The target was the ribosomal silencing factor RsfS from the Bacteroidota/Chlorobiota group.

Target sequence: MPSTPKPLSQPRTRKRATSTPAHALAAQAVDAVLDKKAVDVVVMDMRDVSGVADFFVICTGESDRQIKAVAEAVREQVREASGELPWHTEGLDHLQWVLLDYVDVVVHVFEAEKRAFYDLERLWGDAPSEPVPEGGRAADIALLRRASAAETAG

Starting nanobody, numbered sequentially rather than by an antibody scheme: QVQLVESGGGLVQAGGSLRLSCAASGRTISIAVIGWFRRAPGKEREFVATILWPNGRAFYTDSVKGRFTISRDHAKNTVSLQMNSLRPEDTAVYYCAAVAVGGDPFRESELGYWGQGTRVTVSA

Modelled complex:
């Protein structure tokens, strides 16, 4: 029975790497960084301020060993949950700012001094942002809910 | 990957102005810094100005402060260098360069992307 859907039409302005919804992909990344005790985890909704991604996940590791562990956990847990791999990765040889680019979601794992120096959150200050507490989960983030109409109680 | 293309070089008299442009193409999310370096005849390449891609902070070498202005157009993926009050010692090939995430923006050996250069000649 022929049921294969037709391919999408010619290329979009941003390369689409996966069929996984962006908020689900971001949620998987958030839970992965939290499993490795990353701190100051923030999700930024980039959809209305940037054409290059739907979400940023930004976090801080307290040592180069932890930064590496966080980045590896994102890669492994996102692959296990949805089969997604990063289109591009940067910063693994310095472990001061590691970037995992899943096209629709970009994960940033910083050391604290580099995070303050580049201050991505300030450049994109118009983007809605939501911090994740250490004891929290991706499920607690209103920005990552498909049907969220309001912020969560809190 | 990212490609960088410079334009705007030329011949100008001392006291004149030029505006250099650097067009970045490709997926620029992995770029932390874009800046300008220059190489005068017989000299090593030196830092001129840089701009942090994410937050727009600019840094300049002392000899160009107050005369040169670096700016970024996020929508066009371009970086410009407005060069005013030009002097003969500003004569050089000017290169646009970028460092990817994780690199040191002030260290030439860590700049991973380079344009081909644009010649600026300032006559007395």
């Amino acid at each position: 029975m022929p049921s294969t859907p037709k391919p999408l039409s010619q290329p979009r302005t941003r390369k689409r790497a996966t069929s996984t919804p962006a908020h689900a992909l971001a949620a998987q990344a958030v839970d992965a960084v939290l499993d490795k005790k990353a701190v100051d985890v923030v999700v930024m909704d980039m959809r209305d301020v940037s054409g290059v991604a739907d979400f940023f996940v930004i976090c801080t590791g307290e040592s180069d060993r932890q930064i590496k562990a966080v980045a590896e956990a994102v890669r492994e847990q996102v692959r296990e949950a949805s089969g997604e791999l990063p289109w591009h990765t940067e910063g693994l040889d310095h472990l001061q700012w590691v970037l995992l680019d899943y096209v629709d979601v970009v994960v940033h794992v910083f050391e604290a001094e580099k995070r303050a120096f580049y201050d991505l959150e300030r450049l994109w200050g118009d983007a809605p942002s939501e911090p994740v507490p250490e004891g929290g989960r991706a499920a607690d983030i209103a920005l990552l809910r498909r049907a969220s109409a309001a912020e969560t109680a809190g | 990957q990212v490609q960088l293309v410079e334009s705007g070089g030329g011949l100008v008299q001392a006291g004149g102005s030029l505006r250099l442009s650097c067009a970045a193409s490709g997926r620029t999310i992995s770029i932390a810094v874009i800046g300008w370096f220059r190489r005068a005849p017989g000299k090593e390449r030196e830092f001129v100005a840089t701009i942090l891609w994410p937050n727009g902070r600019a840094f300049y070498t002392d000899s160009v402060k107050g005369r040169f202005t670096i700016s970024r157009d996020h929508a066009k993926n371009t970086v410009s260098l407005q060069m005013n009050s030009l002097r003969p010692e500003d004569t050089a090939v000017y290169y646009c360069a970028a460092v990817a995430v994780g690199g040191d923006p002030f260290r030439e050996s860590e700049l991973g992307y380079w344009g081909q250069g644009t010649r600026v000649t300032v006559s007395a």

All structures and outcomes described here came from a prediction model, and real binding may differ.

## Step 1: N55V

The first swap put valine in place of Asn55, a CDR2 residue that hydrogen-bonded to the backbone of target Phe117 and Tyr118 and lay against Tyr118.

The variant was predicted to bind worse, and the starting design remained the current lead. It could not be placed reliably on the target, probably because valine's side chain cannot replace the amide's hydrogen bonds.

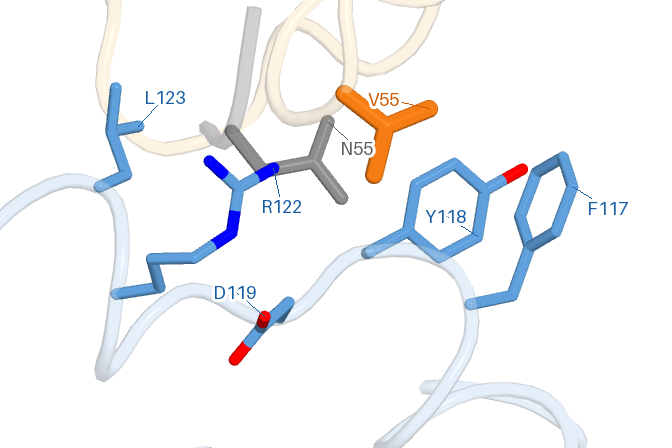
N55V, with the old side chain gray, the new one orange, and target residues including Phe117, Tyr118 and Arg122 blue. Dashes in these pictures mark polar contacts in a single prediction; some don't hold up in repeat predictions, and the text doesn't count them.

## Step 2: A32L and P105Y

Two side chains were enlarged together. Ala32 in CDR1 rested against target Trp97 and Tyr118, while Pro105 in CDR3 had no consistent contact.

The calculation disfavored the pair, which was dropped, and gave no dependable binding geometry. Leucine may have crowded the two aromatic rings, or losing proline may have loosened CDR3.

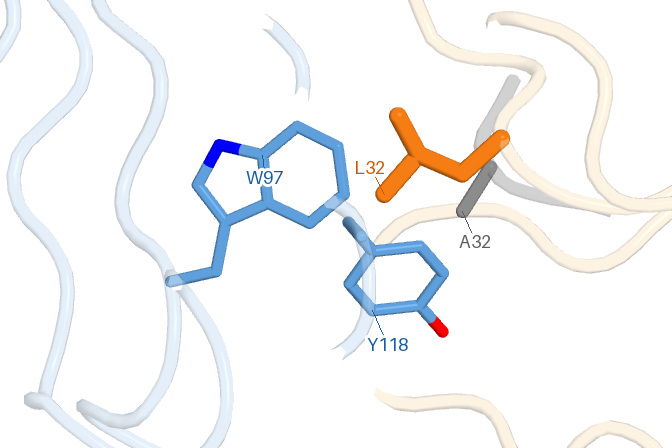
A32L, laid onto the earlier design's pose, beside target Trp97 and Tyr118.

## Step 3: I29L

Ile29 in CDR1, which contacted target Phe56, was exchanged for its isomer leucine.

Predicted binding was reduced, so isoleucine stayed. The new contacts were too uncertain to read. Since both residues are hydrophobic and equal in size, the position of the branch probably mattered.

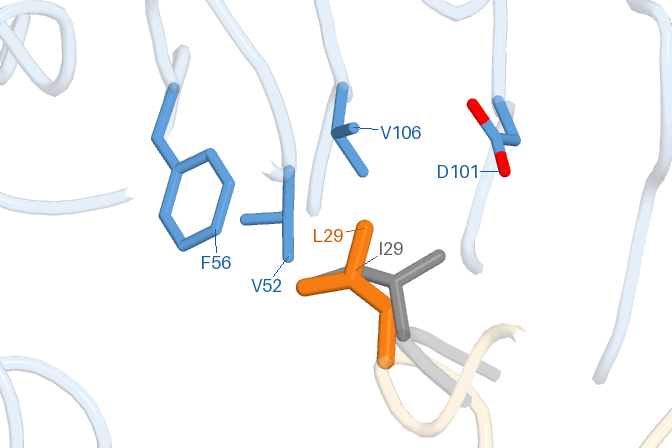
I29L among target Val52, Phe56, Asp101 and Val106.

## Step 4: P54F and V101R

Pro54 in CDR2, which sat against target Tyr118 and Leu120, became phenylalanine. Val101 in CDR3, which met target Glu90, Trp97 and Leu99, became arginine.

This variant scored below the current lead and was set aside. Its position on the target was unresolved. Both swaps put bulky residues where compact ones had fitted, and either could have been responsible.

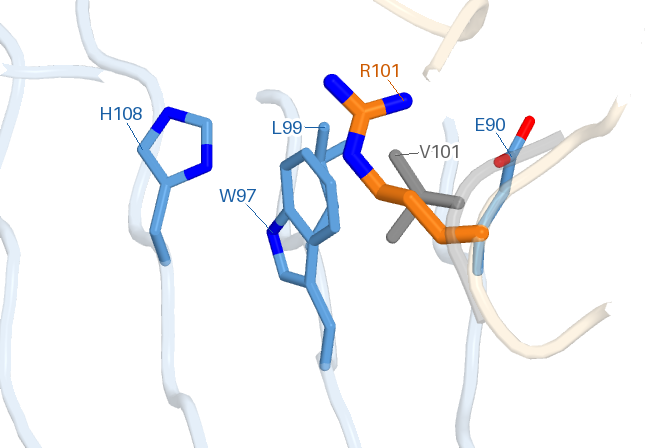
V101R near target Glu90, Trp97, Leu99 and His108.

## Step 5: R27L and V101D

Arg27 in CDR1 formed a salt bridge with target Asp101, hydrogen-bonded to the backbone of Val52 and Val103, and leaned on Trp87. It became leucine, while binder Val101, beside target Glu90, Trp97 and Leu99, became aspartate.

The modelled interface deteriorated, and neither swap was kept. No trustworthy pose emerged. Leucine cannot make arginine's polar bonds, and aspartate might be repelled by target Glu90, but the two effects could not be separated.

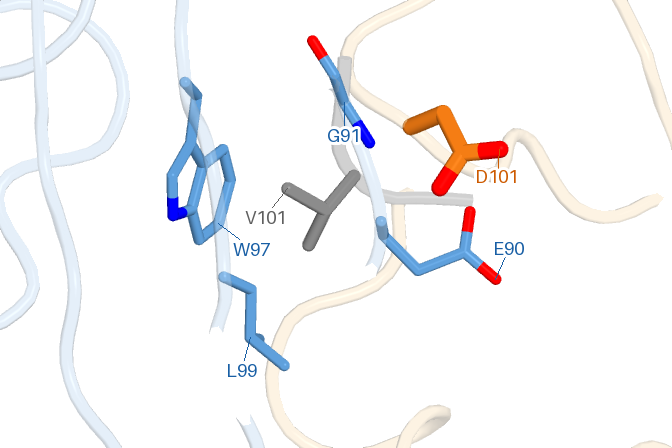
V101D, superimposed on the earlier design's pose, with target Glu90, Gly91, Trp97 and Leu99.

## Step 6: V33A

Val33 in CDR1, which only grazed target Tyr118, was trimmed to alanine.

Predicted binding was greatly improved, and the variant became the current lead. Ala33 had no consistent target contact, but binder Arg57 gained a hydrogen bond to the backbone of target Phe117. The benefit was therefore probably indirect, with the smaller side chain letting neighboring CDR2 settle against the target.

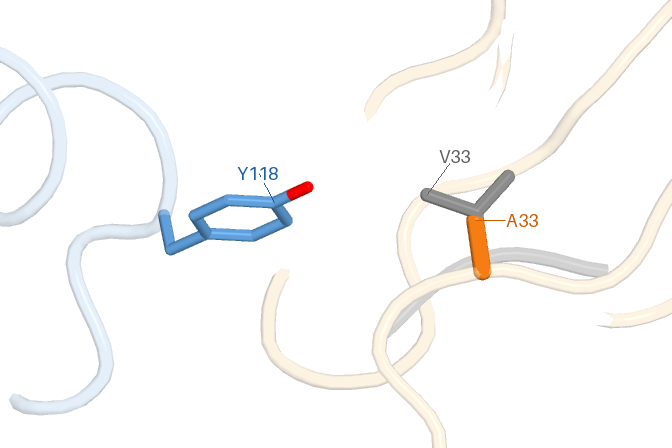
V33A next to target Tyr118.

## Step 7: L111Y

Tyrosine replaced Leu111, a CDR3 residue with no regular partner on the target.

The calculation favored the swap, and it was carried forward. Tyr111 did not engage the target either, but binder Phe106 now lay against target Phe117. The tyrosine may have supported a CDR3 conformation that brought those rings together.

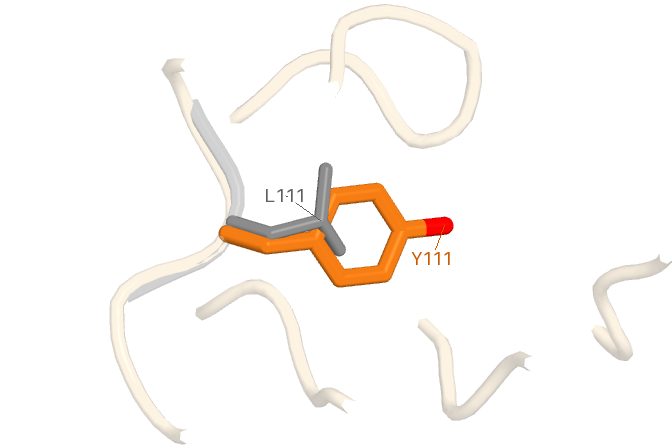
L111Y, with no target residue close enough to be drawn.

## Step 8: S30Y and G103N

Ser30 in CDR1, which brushed target His88, Glu90 and Leu99, became tyrosine. Gly103 in CDR3, in marginal contact with target Tyr118, became asparagine.

The modelled interface improved, and both swaps joined the current lead. Tyr30 spread across target His88, Glu90, Leu99 and Asp101 and hydrogen-bonded to Asp101. Asn103 hydrogen-bonded to target His94, which lost its bond to the backbone of binder Gly102. Binder Ile29 also shifted from target Phe56 to Val52. The ring plausibly covered surface that serine could scarcely reach, although neither swap was tested alone.

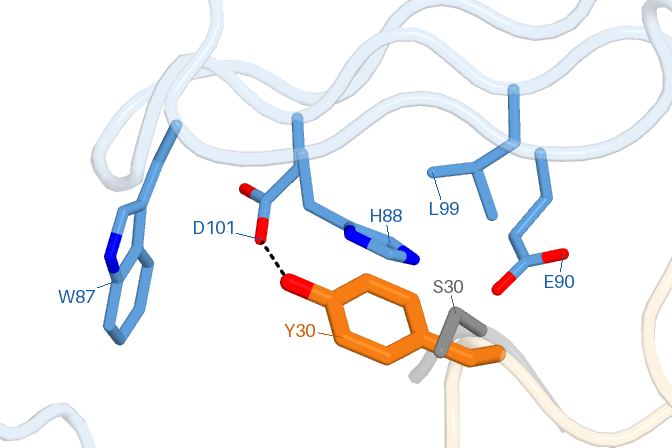
S30Y with target Trp87, His88, Glu90, Leu99 and Asp101.

## Step 9: E110Q

Glu110 in CDR3, at the very edge of contact with target His94, was changed to neutral glutamine.

Predicted binding was essentially unchanged, and glutamate was retained. Gln110 touched His94 just as lightly, suggesting that charge mattered little at this peripheral position.

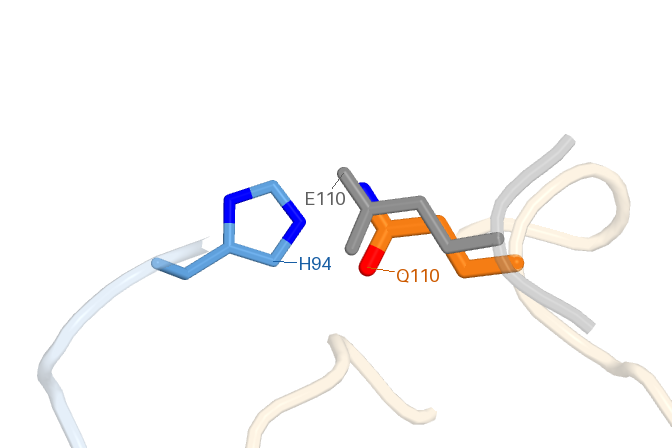
E110Q near target His94.

## Step 10: N55Y

Tyrosine replaced binder Asn55, which still hydrogen-bonded to the backbone of target Phe117 and Tyr118 and now contacted Arg122 as well.

The variant was predicted to bind worse and was not kept. Tyr55 met target Asp119 and Arg122 and hydrogen-bonded to the latter, but the backbone bonds were gone. Together with N55V, this suggested that the site suited a short amide able to reach the target's main chain.

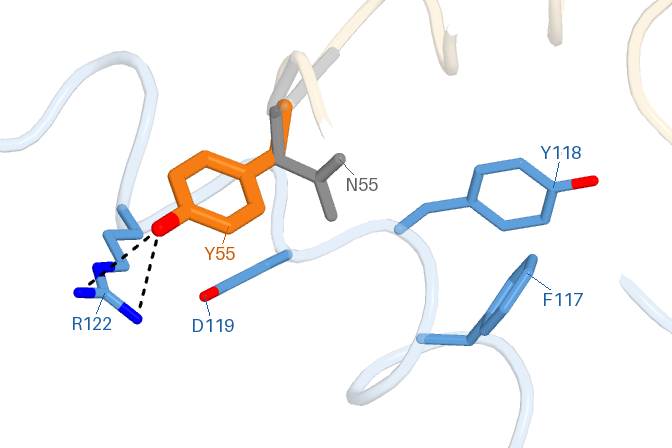
N55Y beside target Phe117, Tyr118, Asp119 and Arg122.

## Step 11: G102W

Gly102 in CDR3 skimmed target Gly91, His94 and Trp97. This step gave it the large ring system of tryptophan.

The result scored far below the current lead, which stood. Trp102 lay against target Gly91 and His94, while binder Arg27 lost contact with target Trp87. The added bulk may have displaced the nanobody enough to disturb CDR1.

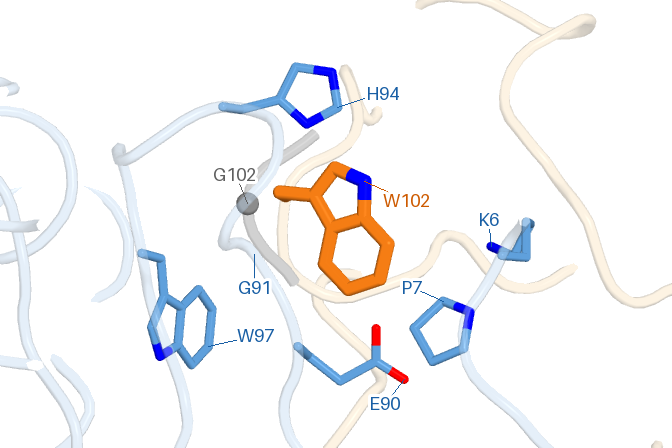
G102W with target residues including Glu90, Gly91, His94 and Trp97.

## Step 12: G102N

The same glycine, lightly touching target Gly91, His94 and Trp97, was next swapped for asparagine.

Predicted binding was sharply reduced, and glycine stayed. Asn102 hydrogen-bonded to target His94 and to the backbone of Gly91 and Gln96, so the contacts did not explain the loss. With two very different replacements disfavored, the loop probably depended on the close approach or unusual backbone angles that glycine permits.

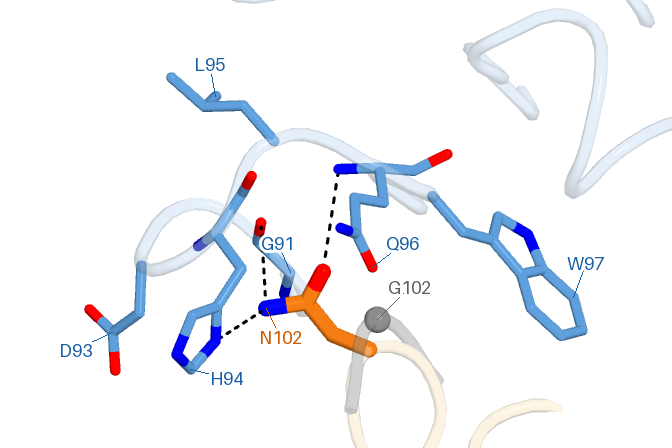
G102N with target residues including Gly91, His94, Gln96 and Trp97.

## Step 13: V101W

Binder Val101, seated against target Glu90, Trp97 and Leu99, was enlarged to tryptophan.

The swap was strongly disfavored by the calculation and was discarded. Trp101 kept contact with target Trp97 and Leu99 and reached Phe56, His108 and Leu120. However, binder Ile29 parted from target Val106, and binder Tyr30 from target Glu90. The large ring seemed to gain its contacts at the expense of CDR1.

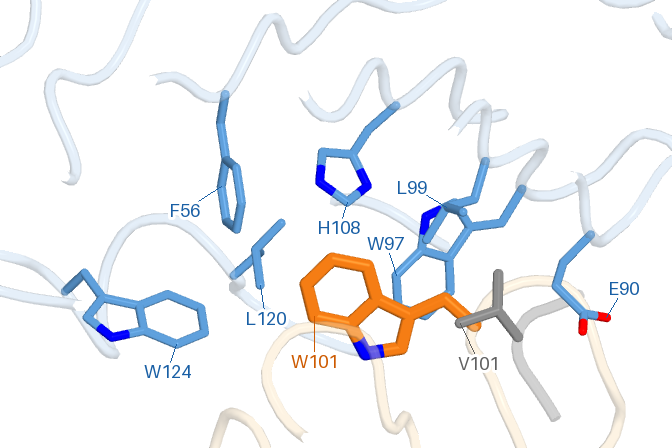
V101W among target residues including Phe56, Trp97, Leu99, His108 and Leu120.

## Step 14: I29A

Binder Ile29, now resting on target Val52 and Val106, was shortened to alanine.

The modelled interface deteriorated markedly, and the current lead was retained. Ala29 made only glancing contact with target Val52, Leu99 and Asp101, and binder Tyr30 lost both its packing and its hydrogen bond with Asp101. Taken with I29L, this implied that isoleucine's size and shape suited the hydrophobic patch and perhaps helped position its neighbor.

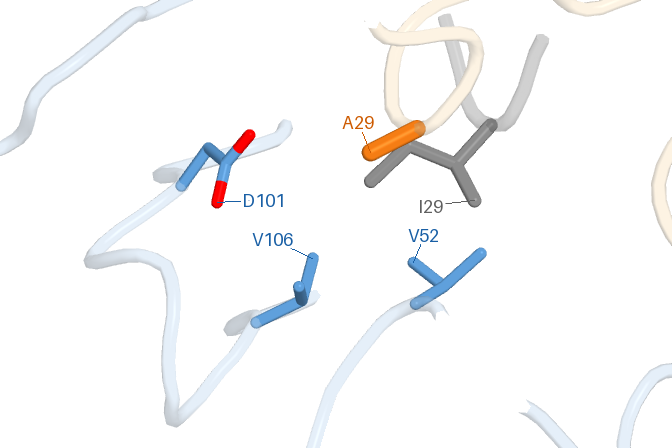
I29A near target Val52, Asp101 and Val106.

## Step 15: Y113P

Tyr113, at the end of CDR3 and in faint contact with target Glu90, became proline.

The variant scored about level with the current lead and was not adopted. Pro113 had no persistent target contact, so the tyrosine's light touch had probably contributed little.

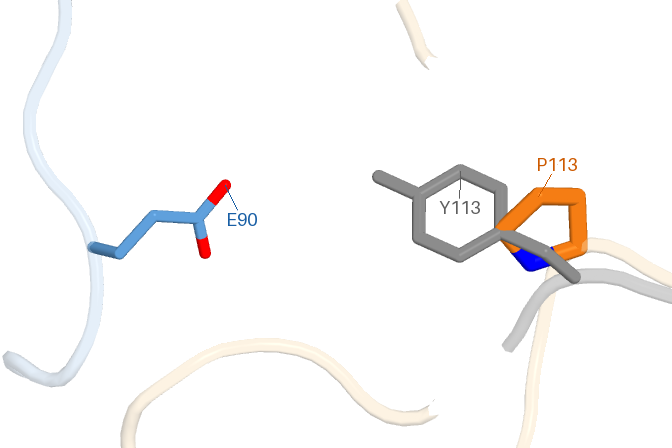
Y113P near target Glu90.

## What the target asked of a binder

The best design was that of step 8, carrying S30Y, V33A, G103N and L111Y. It was predicted to bind far better than the start, with a confidently modelled interface.

Final sequence: QVQLVESGGGLVQAGGSLRLSCAASGRTIYIAAIGWFRRAPGKEREFVATILWPNGRAFYTDSVKGRFTISRDHAKNTVSLQMNSLRPEDTAVYYCAAVAVGNDPFRESEYGYWGQGTRVTVSA

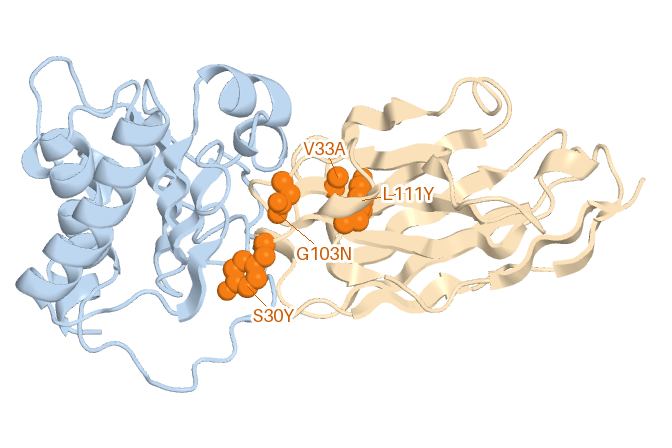
The final complex, with the target pale blue, the binder pale orange, and side chains that differ from the start as orange spheres.

The predictions favored a binder that covered two neighboring surfaces. On the target's strands, CDR1 supplied a positive Arg27 for Asp101, a branched hydrophobic Ile29 for Val106 and nearby Val52, and an aromatic Tyr30 that spanned His88, Glu90 and Leu99 while bonding to Asp101. CDR3 added a compact Val101, a glycine at 102 and a polar Asn103 for target His94.

At the target's helical Phe117 and Tyr118, binder Asn55 and Arg57 made hydrogen bonds to the backbone, surrounded by the binder's nonpolar Ala32, Leu52, Pro54, Phe59 and Phe106. Away from direct contact, the calculation preferred alanine at binder position 33 and tyrosine at 111.

The predictions argued against replacing the binder's Asn55 amide, reshaping or shrinking Ile29, putting a large ring at 101, or giving Gly102 a side chain, even where a swap added new contacts.